Biochemist: The target is a helix-turn-helix transcriptional regulator from the Vibrio harveyi group: MDIFDEVTILVGQKIRSIRKDKGITADVLAKKTGLSKGYISKVENGHQSPTLLTLSKLARALDVPVVAFFTFL

The starting binder is a nanobody, numbered sequentially along its chain: QVQLQESGGGLVQPGGSLRLSCAASGSTSSIKRNGWYRQAPGKQRELVAAITREGLAIYADSVKGRFTISRDNAKNTVYLQMNSLKPEDTAVYYCTAVLRRNNERYWGQGTQVTVSS

A model of the two together, with the target as the first chain:
């Protein structure tokens, strides 16, 4: 509970880092996942806590396992 | 209602160490979490480390193993021990506090850390 917001923020930071390392724009990621560009921005900035389904879509689109978003733990 | 003041920033060579301090005043018994963010020129502010009142800490991957967040409850002070500093750690570092009742987040004014050879 007490650390929850920071976990959401770090997951978002990790998603953005992986996306940028692979040279994928937010627009391309939105097209690959069916998510809006604005929603992806909110997730990456920690302003939206993604569901497990959303994380699975992002992981598939970025060609990484879901656990890659949690390596800071 | 809570004021935060960072100190301990400065210029350091790569591989060096710094210890940042964040002194809290005001309604400090209401604080449930503390954290450190940083912002480099032209980059988005990023969370570096956070700690609960109970001492549970988490870290960004970029600093894990090199940085340690801690708190001294008696002094109402939070620390960031930064070891093995790299040029990419160059940023303004901000401490934060989150209050128990309303999740309101307070920010310090920032302290500059510059890592250059």
């Amino acid at each position: 509970m007490d650390i929850f917001d920071e976990v959401t923020i770090l997951v978002g930071q990790k998603i953005r880092s992986i996306r940028k390392d692979k040279g994928i724009t937010a627009d391309v990621l939105a097209k690959k996942t069916g998510l809006s560009k604005g929603y992806i921005s909110k997730v990456e900035n920690g302003h939206q806590s993604p569901t497990l389904l959303t994380l699975s879509k992002l992981a598939r689109a970025l060609d990484v396992p879901v656990v890659a978003f949690f390596t800071f733990l | 209602q809570v004021q935060l003041q960072e100190s301990g920033g400065g210029l350091v060579q790569p591989g060096g160490s710094l210890r940042l301090s964040c002194a809290a005043s005001g309604s400090t018994s209401s604080i449930k979490r503390n954290g450190w963010y940083r912002q480099a020129p032209g980059k988005q502010r990023e969370l570096v480390a956070a700690i609960t009142r109970e001492g549970l800490a988490i870290y960004a991957d970029s600093v894990k193993g090199r940085f340690t967040i801690s708190r001294d409850n008696a002094k109402n002070t939070v620390y960031l021990q930064m070891n093995s500093l790299k040029p990419e750690d160059t940023a303004v570092y901000y401490c934060t506090a989150v209050l128990r009742r309303n999740n309101e987040r307070y920010w310090g004014q920032g302290t500059q850390v510059t890592v250059s050879s």

What is the site like?

Structural biologist: It centres on the target's N-terminal end and first helix, with acidic D2, D5 and E6 beside hydrophobic I3, I9 and L10, and extends to the C-terminal T71, F72 and L73. The binder's CDR1 and CDR3 face the acids and CDR2 faces I3 and L10, while its framework reaches target Q13, K14, R16 and the tail. All structures and binding effects here are computed, not observed.

Biochemist: The reference is the best design so far, initially the start. The first mutant has A50->D, L56->M and I58->T in CDR2. A50 rests against target E6, L56 grazes I3, and I58 contacts I3, E6 and L10. What is the expected outcome?

Structural biologist: Binding is likely much impaired, and no reliable pose emerges. An aspartate beside target E6 may be repelled, though the substitutions cannot be separated.

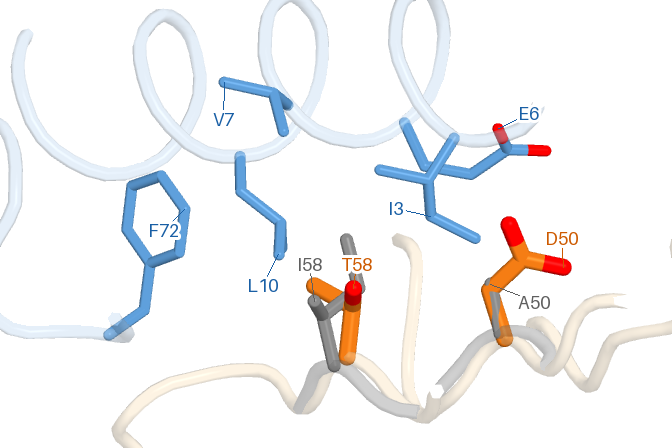
I58->T and A50->D overlaid on the reference pose near target I3, E6 and L10, with old side chains gray, new ones orange and target residues blue. Here and below, any dashes link polar atoms that lie close in one sampled model; the discussion ignores those that don't recur across predictions.

Biochemist: Take I58->M with Y59->H, where Y59 only brushes target L10 and F72. If built, would it beat the reference?

Structural biologist: Probably not; it is predicted to fall short. M58 keeps target I3 and L10 and reaches V7, F72 and L73, while H59 forms a backbone hydrogen bond with F72. Binder T52 leaves target D2, but the contacts do not clearly explain the decline.

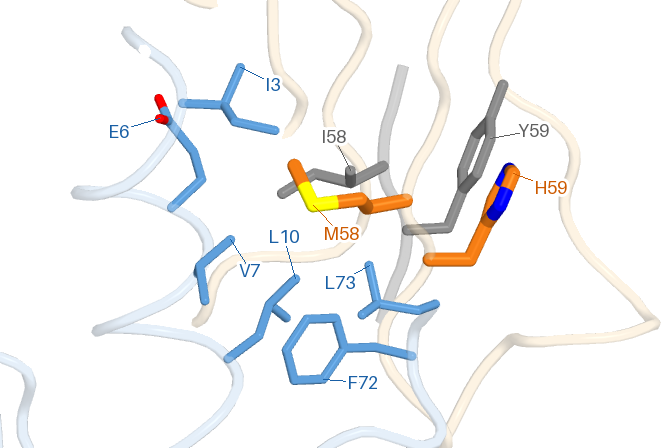
I58->M and Y59->H with target I3, V7, L10, F72 and L73.

Biochemist: At the same positions, true or false: I58->T with Y59->F would outperform the reference.

Structural biologist: False, it is predicted to underperform. T58 retains target I3 and L10 but not E6, and F59 stays peripheral. A smaller, more polar threonine may cover this hydrophobic patch less well.

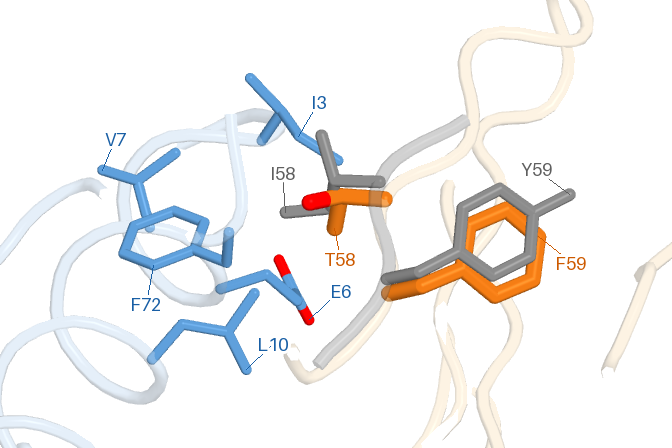
I58->T and Y59->F with target I3, E6, L10 and F72.

Biochemist: Now I58->L and Y59->N, plus N102->K in CDR3, where N102 has no lasting target contact. What is the forecast?

Structural biologist: Binding is likely improved, and this becomes the reference. L58 sits against target I3 and L10, N59 stays peripheral, and K102 finds no stable partner. Binder T52 loses target D2, and K64 its bond to F72. Leucine may fit the patch better, or lysine's charge may suit the acidic site, but neither is isolated.

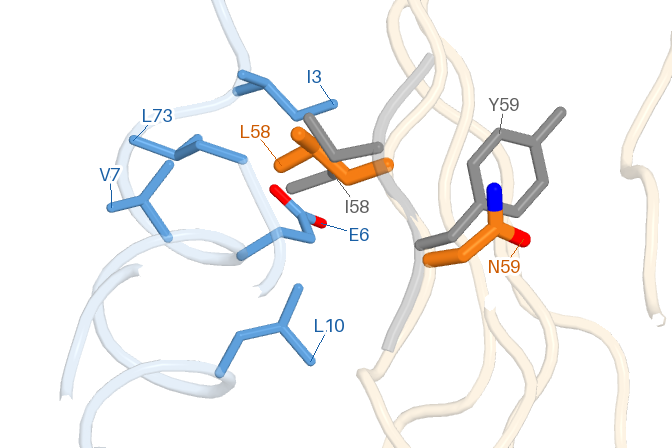
I58->L and Y59->N with target I3, V7 and L10.

Biochemist: Next come K32->R in CDR1, I51->Y in CDR2 and V98->W in CDR3. K32 now has a salt bridge to target D2, I51 grazes I3, and V98 grazes E6. Would this bind better?

Structural biologist: Probably not; they are predicted to be about even, so the reference stays. R32 disengages, and binder R33 loses target D2 and I3. Y51 skims target E6, and W98 skims D2 and E6. The aromatics may offset the losses, or those contacts may matter little.

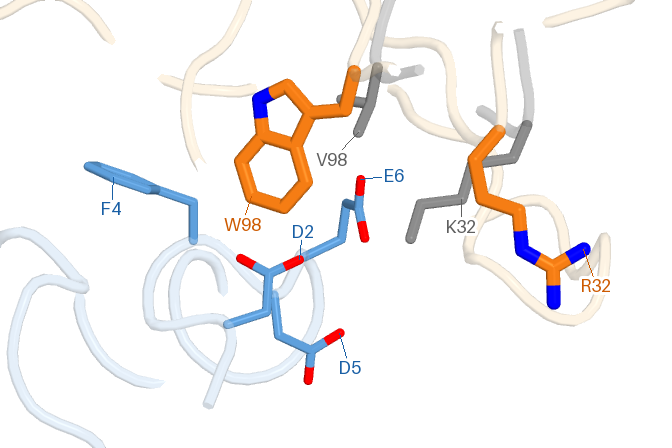
V98->W and K32->R with target D2, F4, D5 and E6.

Biochemist: Consider L58->M, N59->F and V98->H. L58 covers target I3 and L10, N59 brushes L10 and F72, and V98 brushes E6. True or false: this outperforms the reference.

Structural biologist: False, it is expected to bind less well. M58 adds target V7 and F72, F59 stays marginal, and H98 has no lasting contact. Binder N103 loses its hydrogen bond to target D5, and R105 its salt bridge to E6, which may outweigh the extra hydrophobic contact.

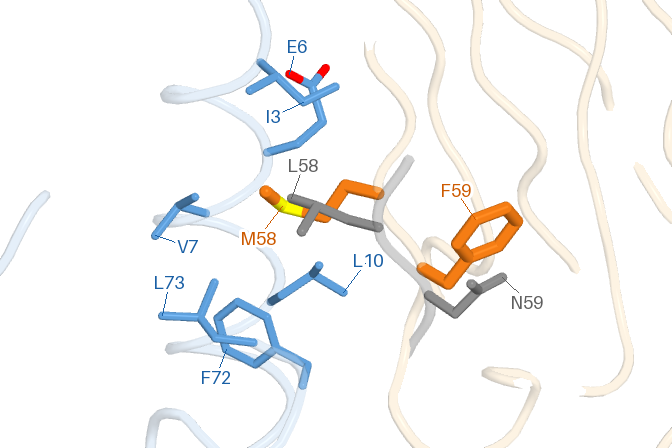
L58->M and N59->F with target I3, V7, L10 and F72.

Biochemist: In CDR3, take V98->A and N103->Q. V98 is at the edge of target E6, and N103 hydrogen-bonds to D5. What is expected?

Structural biologist: Likely stronger binding, so both substitutions join the reference. A98 has no stable contact and Q103 only grazes target D5, but their neighbours engage. Binder R101 lies against target F4 and forms a salt bridge with D5, and the K102 backbone hydrogen-bonds to D5. The benefit seems indirect, perhaps through a resettled loop.

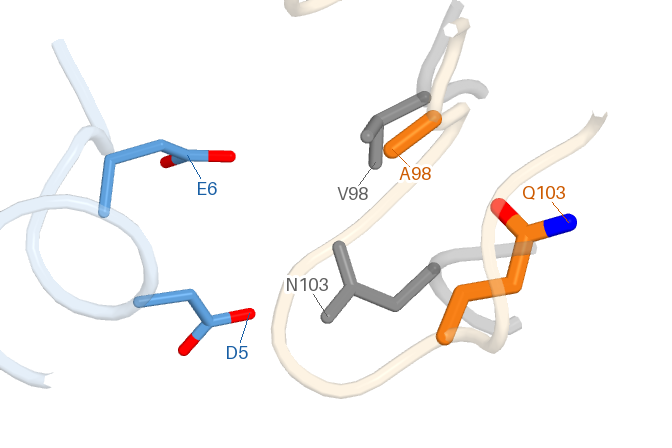
N103->Q and V98->A with target D5 and E6.

Biochemist: Then R101->K and Q103->R, replacing that arginine on target F4 and D5 and the glutamine grazing D5. Would this beat the reference?

Structural biologist: Probably not; weaker binding is predicted. Neither new residue holds the target, and the K102 backbone bond to target D5 disappears. Added positive charge is apparently not enough. Arginine's flat guanidinium group at 101 may suit the phenylalanine and aspartate better than lysine does.

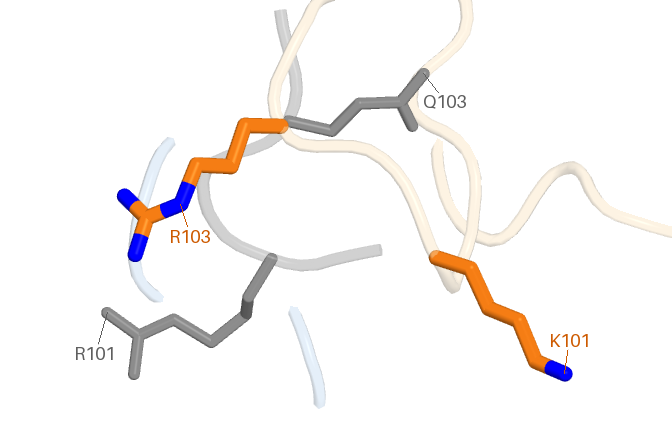
R101->K and Q103->R, with the old binder overlaid on the new pose and no target residue near enough to draw.

Biochemist: Back in CDR2, take T52->L and N59->W. T52 touches target I3, and N59 skims L10 and F72. True or false: this would bind better.

Structural biologist: False, it is predicted to be far weaker. L52 meets target E6 instead, and W59 remains marginal. Binder R105 gains a bond to the backbone of target F4, but R33 loses its bridge to D5, L58 loses I3, and D61 no longer rests against F72. The added bulk may disturb the fit.

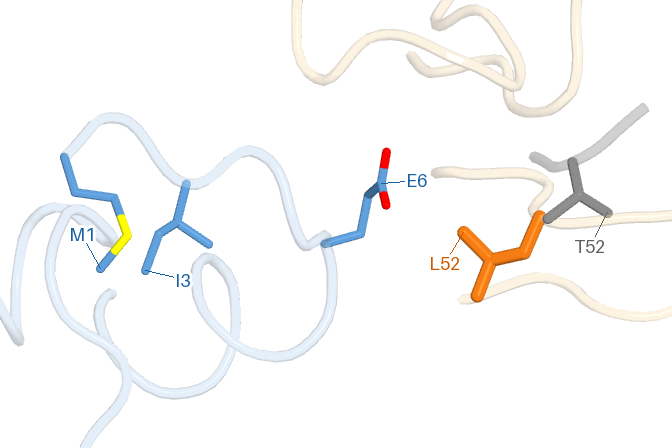
T52->L with target M1, I3 and E6.

Biochemist: What is the prediction for R33->H with A50->H? R33, in CDR1, hydrogen-bonds to the backbone of target D2 and forms salt bridges with D5 and E6. A50 sits against E6.

Structural biologist: Binding is likely much impaired. H33 only grazes target D2 and E6, H50 contacts I3 and E6, and binder R101 and K102 lose their hold. Histidine, shorter and mostly neutral, probably cannot replace arginine among these acids.

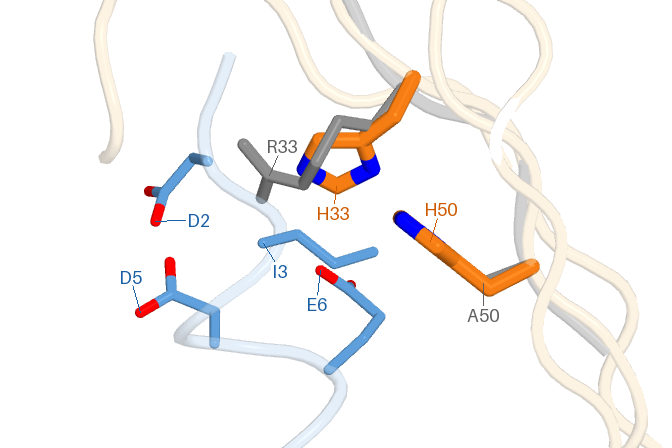
R33->H and A50->H with target D2, I3, D5 and E6.

Biochemist: Suppose we have A50->G, T52->Y and R105->W. A50 touches target E6, T52 touches I3, and R105, in CDR3, has a salt bridge to E6. Would it beat the reference?

Structural biologist: Probably not; it is predicted to fall far short. The pose shifts: G50 only skims target E6, Y52 hydrogen-bonds to D5, and W105 lies against D2 and I3. Binder R33 loses its bridge to target D5, L58 loses I3, and R101 loses F4. The new contacts seem a poor trade for the old.

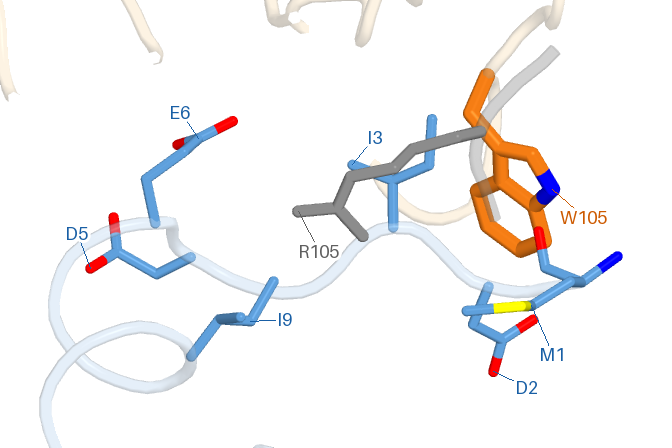
R105->W with target D2, I3, D5 and E6.

Biochemist: Now R33->G, A50->S and N59->D. R33 engages target D2, D5 and E6, A50 meets E6, and N59 brushes L10 and F72. True or false: this improves binding.

Structural biologist: False, a large drop is predicted. S50 and D59 keep similar contacts, but G33 has none that last, and binder R101 and K102 again let go. Removing a positive charge and adding a negative one probably suits this acidic site badly.

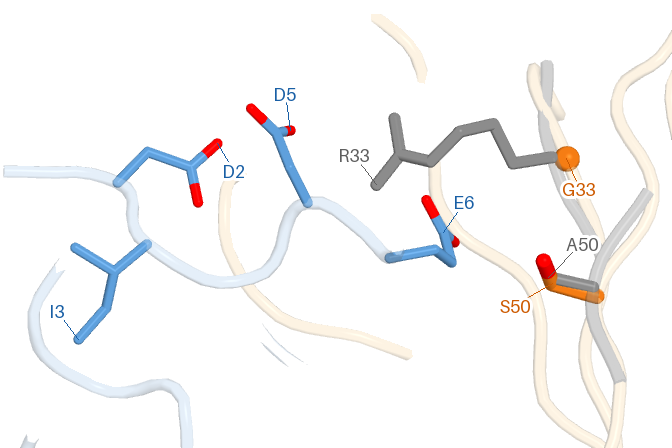
R33->G and A50->S with target D2, I3, D5 and E6.

Biochemist: What should we expect from L58->R, N59->D and R101->I? L58 covers target I3 and L10, N59 borders L10 and F72, and R101 holds F4 and D5.

Structural biologist: Likely much weaker binding, in a shifted pose. R58 moves to target V7 and L73, D59 grazes F72, and I101 grazes F4. Binder R33's bridge and K102's bond to target D5 go too. The chemistry looks reversed, with a charge at the hydrophobic patch and a hydrocarbon near the acid.

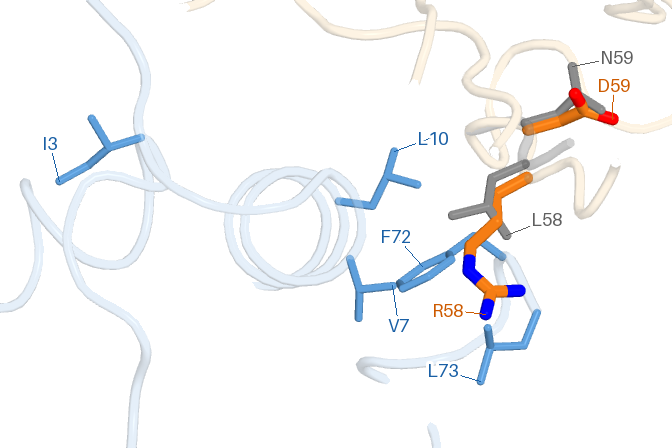
L58->R and N59->D with target I3, V7, L10 and L73.

Biochemist: Take L56->Y and K102->H. L56 now touches target M1, and K102 bonds to D5 through its backbone. Would this mutant win?

Structural biologist: Probably not; it is predicted to be about level, and the reference stays. Y56 contacts target I3, and H102 keeps the bond to D5. A backbone interaction plausibly tolerates a different side chain.

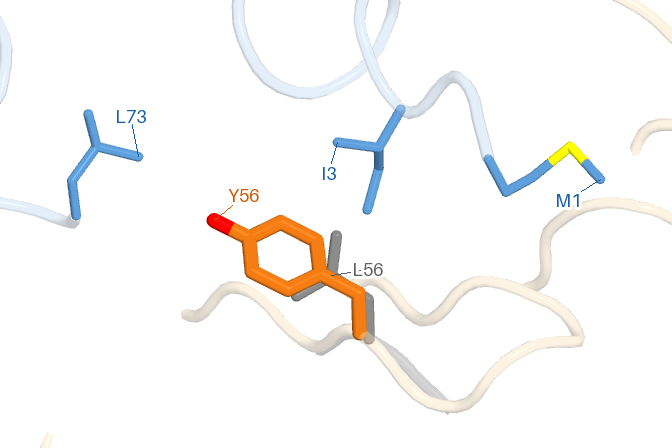
L56->Y with target M1, I3 and L73.

Biochemist: Next are N59->P, at the fringe of target L10 and F72, and R101->Y, at F4 and D5. True or false: this outperforms the reference.

Structural biologist: False, it is expected to do far worse. P59 stays peripheral, Y101 disengages, and the pose shifts. Binder Y37 gains a hydrogen bond to target E6, but framework Q44, L47 and D61 lose theirs to target R16, Q13 and T71, respectively. Proline may distort the backbone, and tyrosine cannot supply the salt bridge.

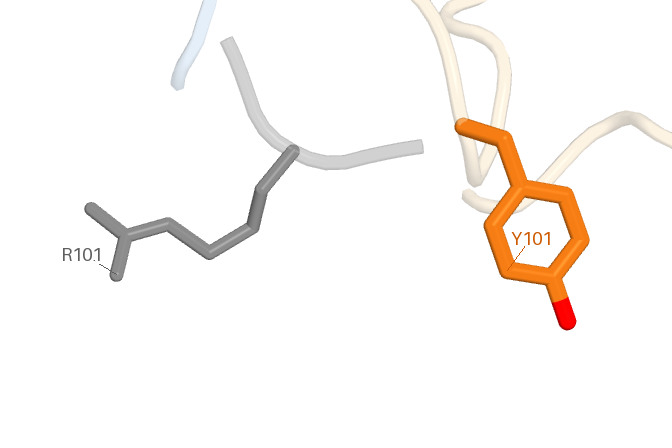
R101->Y, with the old binder overlaid on the new pose and no target residue near enough to draw.

Biochemist: And the forecast for T52->V, L58->E and R105->W? T52 touches target I3, L58 covers I3 and L10, and R105 pairs with E6.

Structural biologist: Binding is likely much impaired, with no trustworthy pose to inspect. Putting a carboxylate on the hydrophobic patch and removing a partner of target E6 could both contribute.

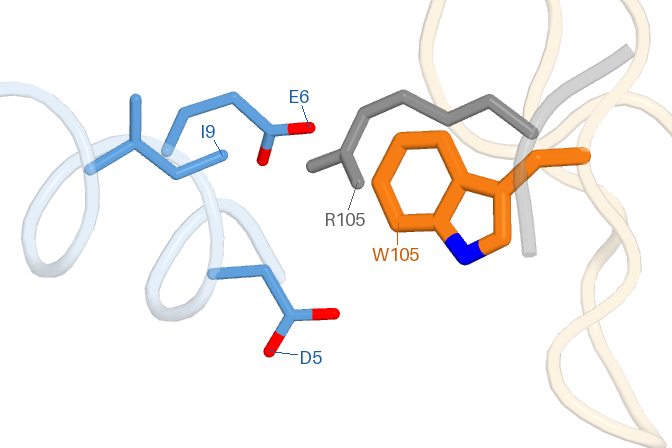
R105->W overlaid on the reference pose near target D5, E6 and I9.

Biochemist: Take L58->M, at target I3 and L10, with R105->K, at E6. Would that beat the reference?

Structural biologist: Probably not; it is predicted to fall well short. M58 again adds target V7 and F72, and binder Q44 gains a hydrogen bond to target N45, but K105 only brushes E6 and I9. The lost salt bridge may matter, though every methionine mutant at 58 has also been predicted weaker.

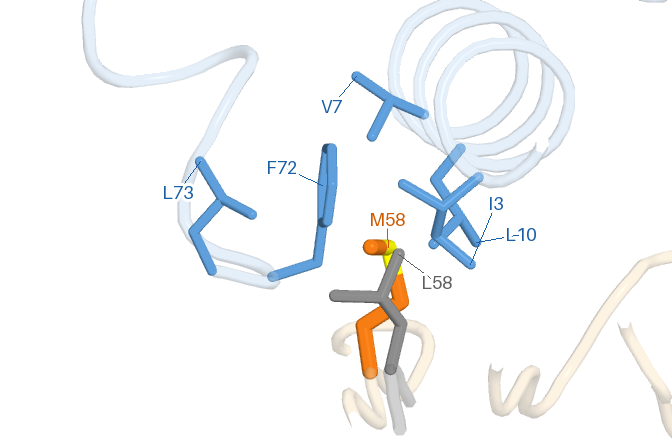
L58->M with target I3, V7, L10 and F72.

Biochemist: Consider E54->D and R101->Y. E54, in CDR2, has no lasting target contact, while R101 holds target F4 and D5. True or false: this binds better.

Structural biologist: False, it is predicted to be far worse, and the pose is too uncertain to read. Losing R101 is the likelier cause, since its other replacements also accompany declines.

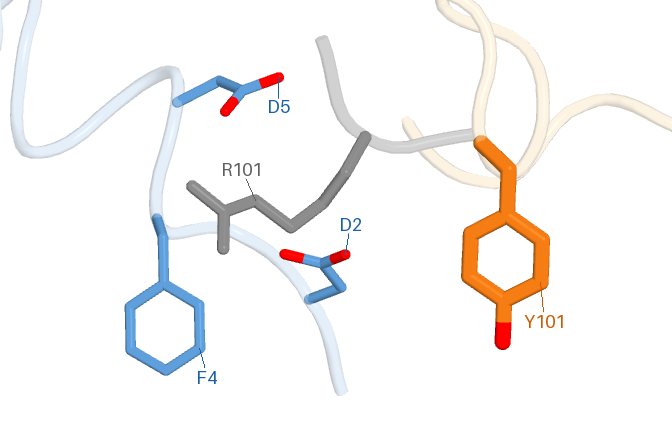
R101->Y overlaid on the reference pose near target D2, F4 and D5.

Biochemist: What is expected of R33->H, L58->F and R105->K? R33 engages target D2, D5 and E6, L58 covers I3 and L10, and R105 pairs with E6.

Structural biologist: Likely much weaker binding, in a different pose. H33 hydrogen-bonds to target E6 and touches L10, while F58 moves to I9 and Q13. K105 does form a salt bridge with target E6, so that pairing alone seems insufficient to preserve the arrangement.

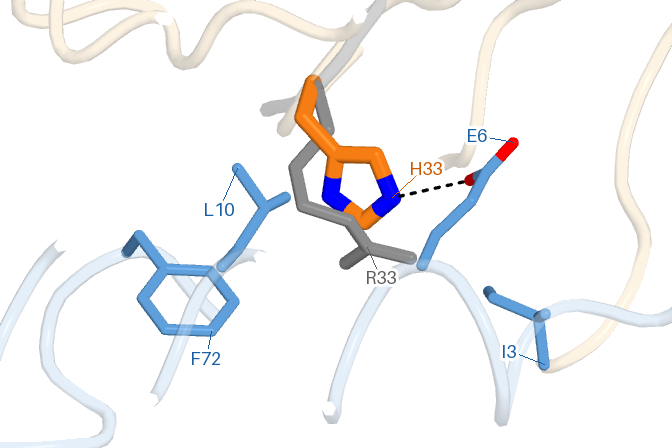
R33->H, with the old binder overlaid on the new pose, near target I3, E6, L10 and F72.

Biochemist: Which design is best overall?

Structural biologist: The one carrying I58->L, Y59->N, V98->A, N102->K and N103->Q. Its modelled interface is confident, and it is predicted to bind far better than the start: QVQLQESGGGLVQPGGSLRLSCAASGSTSSIKRNGWYRQAPGKQRELVAAITREGLALNADSVKGRFTISRDNAKNTVYLQMNSLKPEDTAVYYCTAALRRKQERYWGQGTQVTVSS

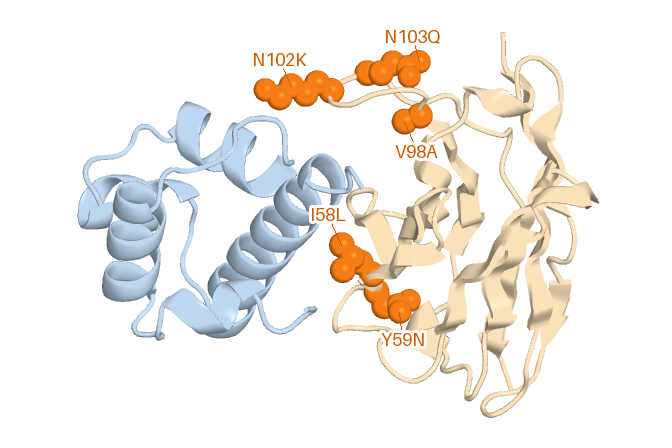
The whole final complex, with the target pale blue, the binder pale orange and side chains that differ from the start as orange spheres.

Biochemist: So what does this target want from a binder?

Structural biologist: The predictions favor arginines around its acidic N-terminal region: binder R33 at target D2, D5 and E6, R101 at F4 and D5, and R105 at E6. They favor a branched hydrophobic side chain at binder 58, with leucine over target I3 and L10 in the best design, and small A50 and T52 beside it.

The framework also carries the modelled interface. Binder L47 lies along target E6, I9 and L10, Q44 bonds to R16, D61 pairs with K14 and bonds to T71 and F72, and K64 holds the tail's backbone. These positions were never varied. Binder 56 and 102 appear more tolerant.

The predictions argue against replacing those arginines, even with lysine, against bulk at 50 or 52 or an acid at 50, and against charged, polar, aromatic or methionine side chains at 58. Every mutant combines substitutions, so these preferences remain inferences from recurring patterns.